An arginine flanked by glutamates marks the site considered here, a patch of mostly β-strand surface on L-ectoine synthase from Halomonas elongata. The binder is a nanobody (VHH).

Target sequence: MIVRNLEEARQTDRLVTAENGNWDSTRLSLAEDGGNCSFHITRIFEGTETHIHYKHHFEAVYCIEGEGEVETLADGKIWPIKPGDIYILDQHDEHLLRASKTMHLACVFTPGLTGNEVHREDGSYAPADEADDQKPL

Starting nanobody sequence: QLQLVESGGGLVQPGGSLRLSCEASGFTVSTNSMYWYRQAPGKQRELVAFILSKGTPYYADSVKGRFTISRDNAKNTVYLQMNSLRPEDTAIYYCVTWIFRSGKGKNYWGKGTPVTVSS

This is the structural model for those sequences.
């Protein structure tokens, strides 16, 4: 049994902040916890727009609070996102994420994050694979 | 009043070049994301290129290596340099921005500039 609290986790290195200032993310679970996924609570700050492409991870994103939109780059479609909506990157969709009100998102990644992405967020990038060079939200 | 005015479209032969311009007023191109979309008759609108307020330019696969997006901050203008044009590049080209103001984000569209590449 593992229980973690969001506010406690935010006081640790589980809190990851984007270099561009657009978001922060709290890693509530990682692959090392024995699941096939990882679970994060992410804040997307209002007035921001972020270009995102996860080539090696499936992501499902549930909107707890806030307001925004996703634009999928393959077709240019814009998907409004409000509390209670989930969006799923089932095709490894390259997208833009825009927040008109600060969004609080529950994010599930599979395969789960290893923690290497978290611990290497000091500006170093260990993998040579182009798909895993971006910090997960 | 926020406004986007496209220009530079026209008729060109395959393999030719055009430079589209988008002059902005009511906001600053240097601090806002700028996009080029196109729409051919009877087809869905598609994203061509963008430049975010921060980050490197993006290009759709269909135009990568042929098109270049750029800013001129002194003229408050965004350009789309289109080289090696093909008949399938024929469309109306739109300049677009996303503006966050008064707690609300909104997309603004220009009227468009037509491009015809005749075979």

All structures and outcomes here are computed predictions, not measurements. Numbering runs sequentially along each chain, without an antibody scheme, and residues belong to the binder unless assigned to the target. Each variant is built on and compared with the parent sequence, the best design so far.

Variant 1 combines p.Phe50Gln, p.Leu52Arg and p.Asn107His. In CDR2, Phe50 rests against target His51, Leu73 and Leu96, and Leu52 against target Glu49 and Leu96; in CDR3, Asn107 hydrogen-bonds to target Glu69. The variant is predicted to bind slightly more tightly and becomes the parent sequence. Gln50 keeps only target Leu96, Arg52 hydrogen-bonds to target His51, and His107 keeps the bond to target Glu69 while reaching Ile78. These gains may just outweigh the lost packing.

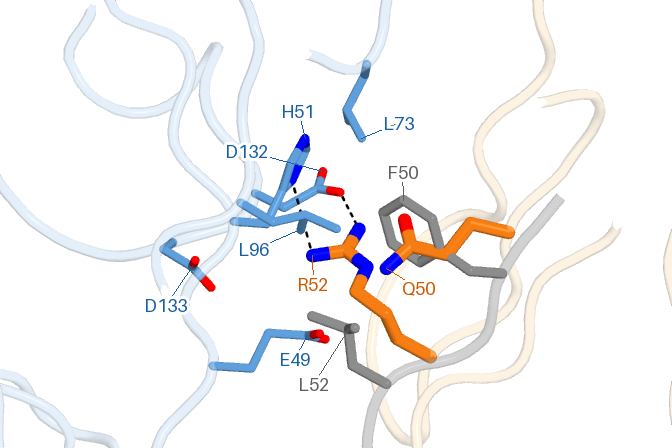
p.Leu52Arg and p.Phe50Gln near target Glu49, His51, Leu73 and Leu96, with old side chains gray, new ones orange and target residues blue. Only one of the repeated predictions is pictured each time, with dashes for its possible hydrogen bonds; the discussion ignores those that don't recur across predictions.

Variant 2 reverses the CDR2 changes with p.Gln50Phe and p.Arg52Leu, and adds p.Trp98Arg in CDR3. Gln50 touches target Leu96, Arg52 bonds to target His51, and Trp98 covers target Gly47, Thr48, Glu49 and Arg98. The set is expected to enhance affinity greatly and is carried forward. In a shifted pose, Phe50 regains its contacts, Leu52 meets target Glu49, and binder Arg98 forms a salt bridge with target Glu69. That pairing plausibly outweighs repulsion from nearby target Arg98, though restored packing may share the credit.

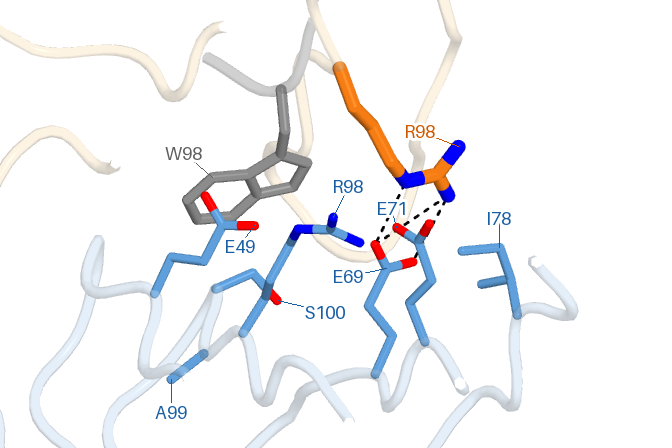
p.Trp98Arg with target Glu69, Ile78 and Arg98.

Variant 3 carries p.Lys54Arg, p.Lys106Arg and p.His107Asn. Lys54 in CDR2 hydrogen-bonds to the backbone of target Asn20, a loop residue; Lys106 has no stable partner, and His107 now only grazes target Glu71 and Ile78. Binding is predicted to weaken sharply. The binder cannot be placed reliably, so contacts offer no explanation.

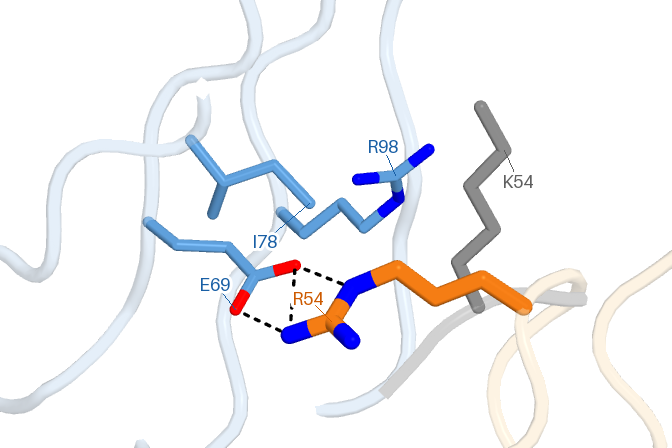
p.Lys54Arg near target Glu69, Ile78 and Arg98, with the parent overlaid on the variant's pose.

Variant 4 introduces p.Ser33His, p.Gly55Val and p.His107Tyr. Ser33 in CDR1 hydrogen-bonds to target Glu49, Gly55 makes no lasting contact, and His107 brushes target Glu71 and Ile78. This design is predicted to bind far more weakly. Its pose is uncertain, but every replacement adds bulk, so crowding is possible.

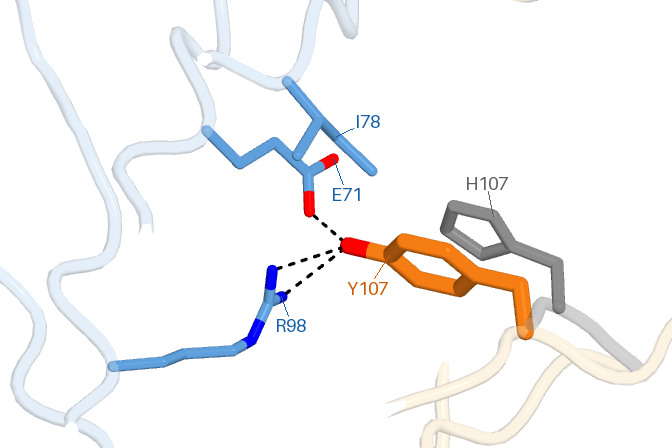
p.His107Tyr beside target Glu71, Ile78 and Arg98.

In variant 5, p.Lys54Arg accompanies p.Arg98Tyr and p.Phe100Trp. Lys54 bonds to target Asn20, binder Arg98 pairs with target Glu69, and Phe100 in CDR3 lies across target Gly68, Glu69, Arg98, Ala99 and Ser100. The replacements are expected to reduce affinity greatly. The pose moves, Arg54 adds a bond to target Asn22, and Trp100 retains only target Ser100. Tyr98 hydrogen-bonds to target Glu69, probably a poor substitute for a charge pair.

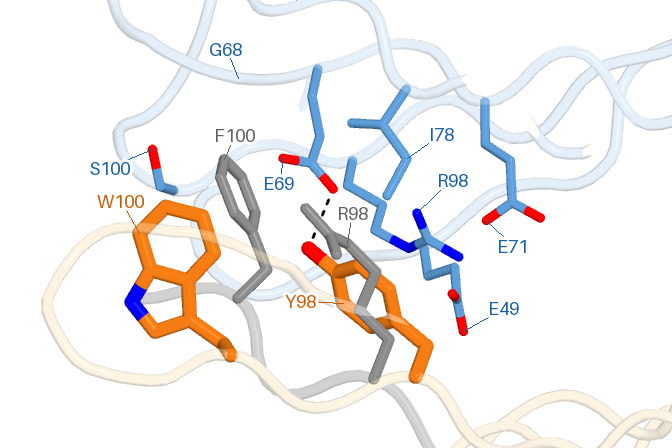
p.Arg98Tyr and p.Phe100Trp with target Glu69, Ile78, Arg98 and Ser100.

Variant 6 alters CDR2 through p.Leu52Tyr, p.Lys54Tyr and p.Tyr58Asn. Leu52 contacts target Glu49, Lys54 bonds to target Asn20, and Tyr58 leans on target His51 and Leu73. Much weaker binding is predicted. No dependable pose emerges; lost ring packing at 58 or extra bulk at 52 and 54 could contribute.

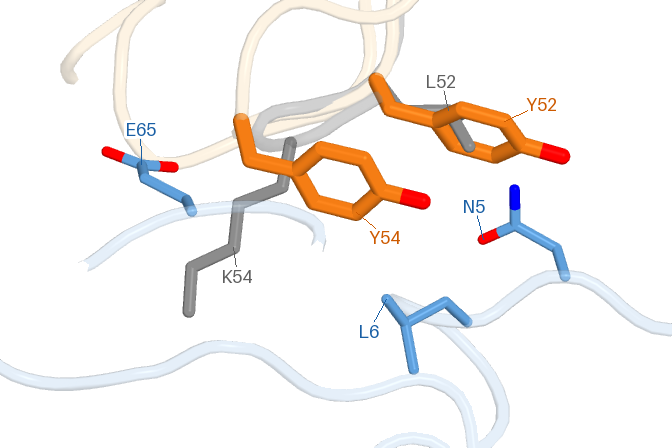
p.Lys54Tyr and p.Leu52Tyr near target Asn5, Leu6 and Glu65, with the parent overlaid on the variant's pose.

Variant 7 joins p.Leu52Tyr with p.Phe100Asn and p.Arg101Ser. Leu52 sits against target Glu49, Phe100 covers the patch around target Arg98, and Arg101 skims target Ser100. Together they are predicted to weaken binding severely. The complex is unresolved, so loss of the Phe100 ring is only a candidate cause.

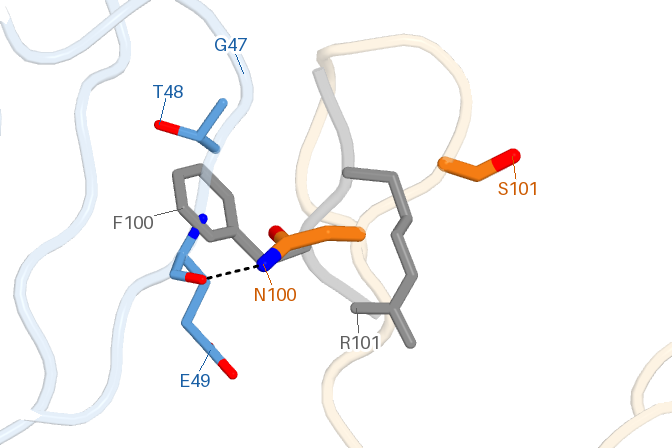
p.Phe100Asn and p.Arg101Ser near target Gly47, Thr48 and Glu49, with the parent superposed.

Variant 8 contains p.Lys54Arg, p.Phe100Trp and p.His107Asn. The old residues respectively bond to target Asn20, cover the patch around target Arg98, and graze target Glu71 and Ile78. A large reduction in affinity is expected. There is no trustworthy pose to interpret, as in variant 3, which also carries Arg54 and Asn107.

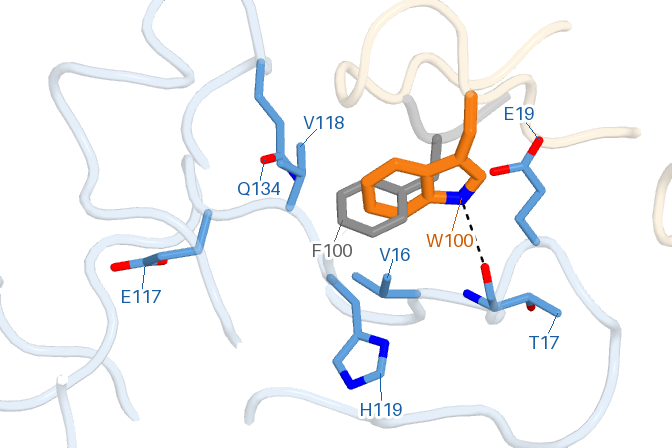
p.Phe100Trp near target Val16, Glu19 and His119, with the parent superposed.

Variant 9 makes the replacements p.Ser33Asn, p.Gly55Tyr and p.Phe100Tyr. Ser33 bonds to target Glu49, Gly55 lacks a regular partner, and Phe100 spans target Glu69, Arg98 and their neighbours. The result is predicted to bind much more weakly. Its placement is unsettled; as in variant 4, positions 33 and 55 both grow, and either may lack room.

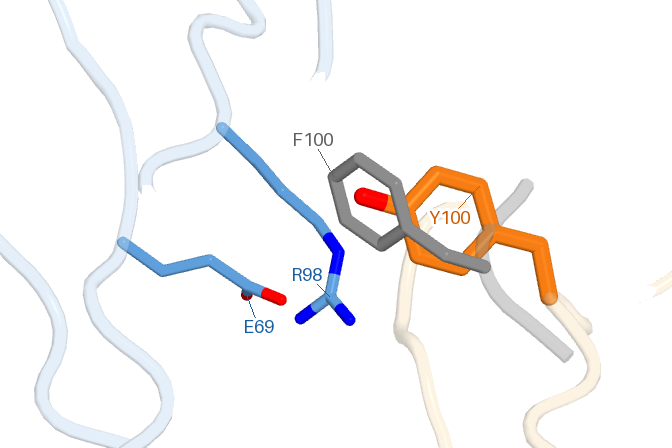
p.Phe100Tyr near target Glu69 and Arg98, with the parent superposed.

Variant 10 brings together p.Lys54Arg, p.Thr56Ser and p.Arg98Tyr. Lys54 reaches target Asn20, Thr56 has no persistent contact, and binder Arg98 bridges to target Glu69. Expected affinity falls steeply. No reliable geometry is available, but losing the salt bridge would fit both this result and variant 5.

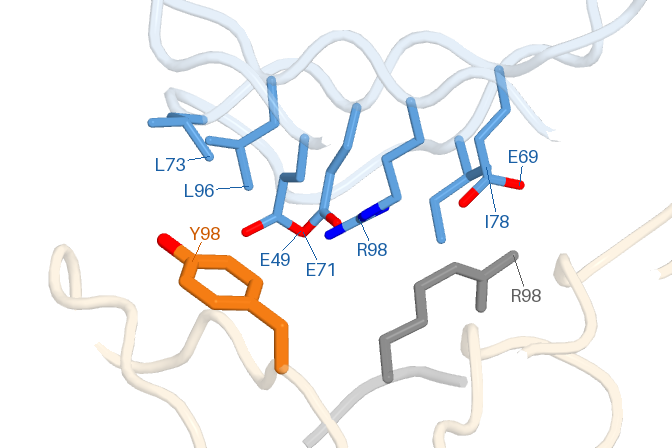
p.Arg98Tyr among target Glu69, Glu71, Ile78 and Arg98.

Variant 11 installs aliphatic side chains with p.Phe50Leu, p.Lys54Leu and p.Phe100Ile. Phe50 covers target His51, Leu73 and Leu96, Lys54 bonds to target Asn20, and Phe100 lies around target Arg98. These changes are predicted to weaken binding greatly. The binder shifts, Leu50 misses target Leu73, and neither Leu54 nor Ile100 holds a contact. The smaller side chains seem to lack the rings' reach, and a leucine side chain cannot donate lysine's hydrogen bond.

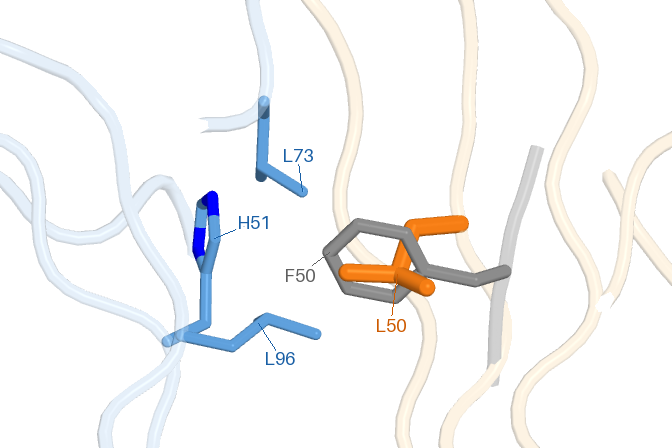
p.Phe50Leu with target His51, Leu73 and Leu96.

Variant 12 combines p.Lys54Arg, p.Phe100Trp and p.Lys106Gln. Lys54 bonds to target Asn20, Phe100 covers the patch around target Arg98, and Lys106 has no fixed partner. Predicted binding is essentially unchanged, and the parent sequence stays. Arg54 preserves the backbone bond, Trp100 meets target Glu69 and Ser100, and Gln106 remains free. Tolerance of Arg54 and Trp100 here casts suspicion on Tyr98 in variant 5 and Asn107 in variant 8, unless Gln106 compensates.

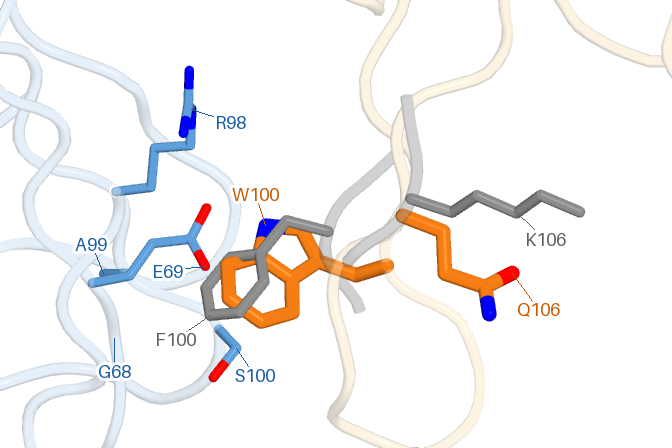
p.Phe100Trp and p.Lys106Gln with target Glu69, Arg98 and Ser100.

Variant 13 carries p.Phe50Val, p.Thr56Arg and p.Tyr58His. Both old rings contact target His51 and Leu73, Phe50 also meets target Leu96, and Thr56 is unengaged. The variant is predicted to bind more weakly. In an altered pose, Arg56 forms a salt bridge with target Asp133 and His58 hydrogen-bonds to target His51, but Val50 scarcely reaches target Leu73. The new polar contacts apparently do not repay the lost hydrophobic packing.

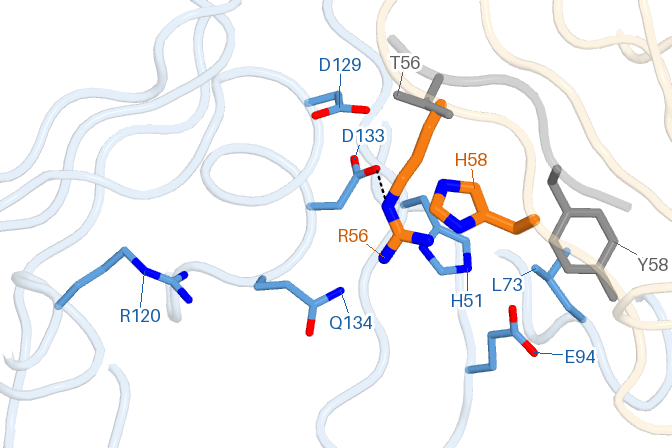
p.Tyr58His and p.Thr56Arg with target His51, Leu73, Asp129 and Asp133.

Variant 14 introduces p.Tyr35Glu, p.Phe100Lys and p.Ser102Tyr. Tyr35 in CDR1 hydrogen-bonds to target Glu49 and Arg98 and touches target Leu96. Phe100 also adjoins target Arg98, while Ser102 brushes target Glu67 and Ser100. The combination is expected to reduce affinity drastically. No pose is credible, though Glu35 could repel target Glu49, and Lys100 could repel target Arg98.

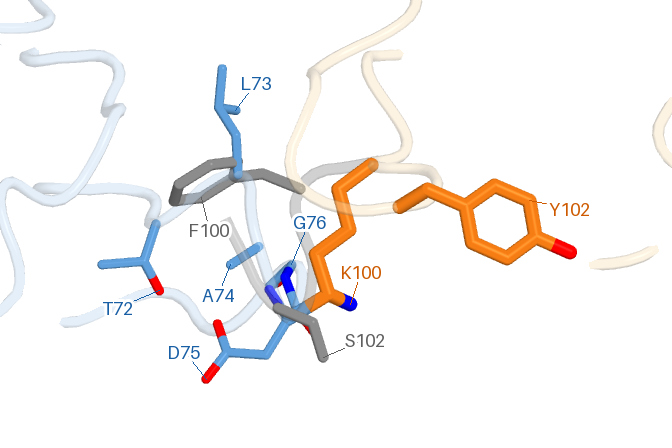
p.Phe100Lys and p.Ser102Tyr near target Leu73, Ala74 and Asp75, with the parent superposed.

Variant 15 consists of p.Thr56Ser and p.Pro57Ile in CDR2 and p.Lys106Arg in CDR3. None of the old residues touches the target consistently. The set is predicted to strengthen binding and gives the new parent sequence. Ser56 only grazes target His51, Ile57 and Arg106 find no stable partners, and Gly103 loses its backbone bonds to target Glu67 and Ser100. The contacts do not explain the gain; altered loop flexibility is one possibility.

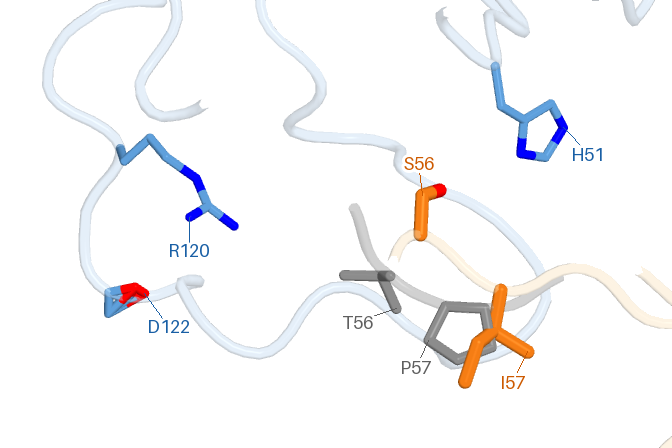
p.Thr56Ser and p.Pro57Ile with target His51, Arg120 and Asp122.

Variant 16 applies p.Ser33Tyr, p.Arg98Leu and p.Phe100His. Ser33 bonds to target Glu49, binder Arg98 pairs with target Glu69, and Phe100 rests on target Glu69, Arg98 and Ser100. Binding is predicted to be far weaker. The arrangement is uncertain, but leucine cannot keep the salt bridge, and tyrosine may crowd position 33.

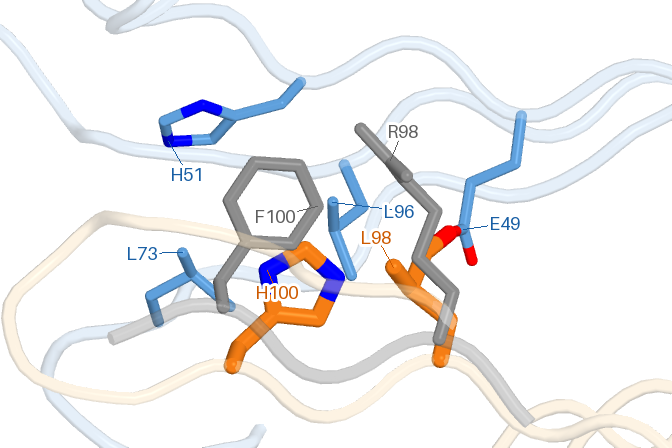
p.Phe100His and p.Arg98Leu near target Glu49, His51, Leu73 and Leu96, with the parent superposed.

Variant 17 contains p.Tyr35Asp, p.Leu52Lys and p.Arg98Met. Tyr35 links target Glu49 and Arg98, Leu52 now lies against target Glu49, Thr50 and Leu96, and binder Arg98 pairs with target Glu69. Greatly reduced affinity is expected. The binder finds no convincing position, perhaps because short aspartate and neutral methionine cannot reproduce those polar links.

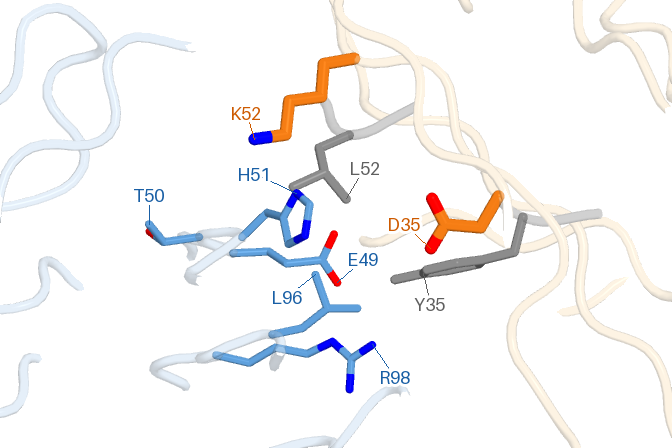
p.Leu52Lys and p.Tyr35Asp with target Glu49, Thr50, Leu96 and Arg98.

Variant 18 combines p.Tyr58Leu, p.Gly103Thr and p.His107Ile. Tyr58 covers target His51 and Leu73, while Gly103 and His107 lightly touch target Ser100 and Ile78, respectively. It is predicted to bind much more weakly. Leu58 keeps only target His51, Thr103 makes marginal contact, and Ile107 has no steady partner. Phe100 leaves target Glu69 and Ser100 for target Gly47, Thr48 and Glu49, suggesting that a rearranged CDR3 adds to the lost packing.

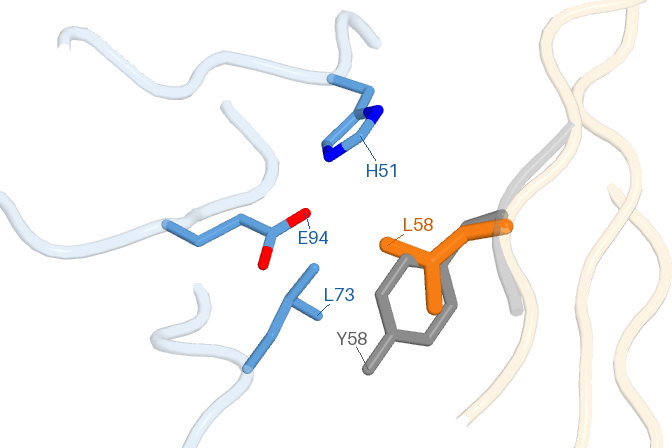
p.Tyr58Leu beside target His51, Leu73 and Glu94.

Variant 19 carries p.Tyr35Gln, p.Leu52Thr and p.Phe100Glu. Tyr35 bonds to target Glu49 and Arg98, Leu52 contacts target Glu49, Thr50 and Leu96, and Phe100 meets target Glu69, Arg98 and Ser100. The replacements are predicted to weaken binding sharply. With no secure pose, lost packing and repulsion between Glu100 and target Glu69 remain conjectures.

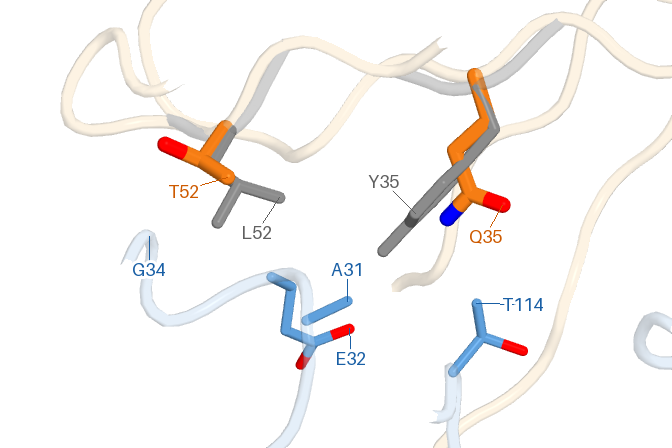
p.Leu52Thr and p.Tyr35Gln near target Ala31, Glu32 and Thr114, with the parent superposed.

The best design overall is variant 15, which differs from the start by p.Thr56Ser, p.Pro57Ile, p.Trp98Arg, p.Lys106Arg and p.Asn107His. It is predicted to bind far more tightly than the starting nanobody, through a confidently modelled interface.

Final sequence: QLQLVESGGGLVQPGGSLRLSCEASGFTVSTNSMYWYRQAPGKQRELVAFILSKGSIYYADSVKGRFTISRDNAKNTVYLQMNSLRPEDTAIYYCVTRIFRSGKGRHYWGKGTPVTVSS

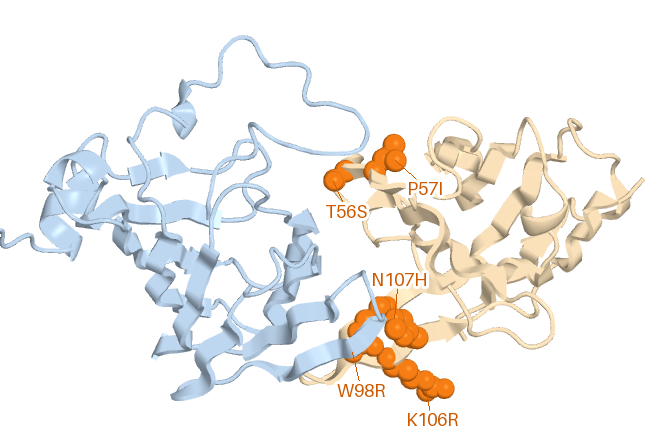
The final complex, with the target pale blue, the binder pale orange and side chains that differ from the start as orange spheres.

On the charged part of this site, the predictions favor arginine at binder position 98 to pair with target Glu69, a small hydrogen-bonding serine at 33 for target Glu49, and tyrosine at 35 to link target Glu49 and Arg98. Position 100 suits a hydrophobic ring against target Glu69, Arg98 and Ser100: phenylalanine, or in one setting tryptophan.

Over target His51, Leu73 and Leu96, they favor aromatic Phe50 and Tyr58, supported by Leu52 and framework Leu47. Position 54 suits a long hydrogen-bond donor for the loop bearing target Asn20 and Asn22. Ser56, Ile57 and Arg106 are favored as a set, and His107 appears worth keeping despite its light contact.

The predictions disfavor variants that neutralize position 98, enlarge 33 or 55, remove the ring at 35 or 100, or give up packing on target Leu73 once binder Arg98 is present. Because the replacements come in groups, each single-position preference remains an inference.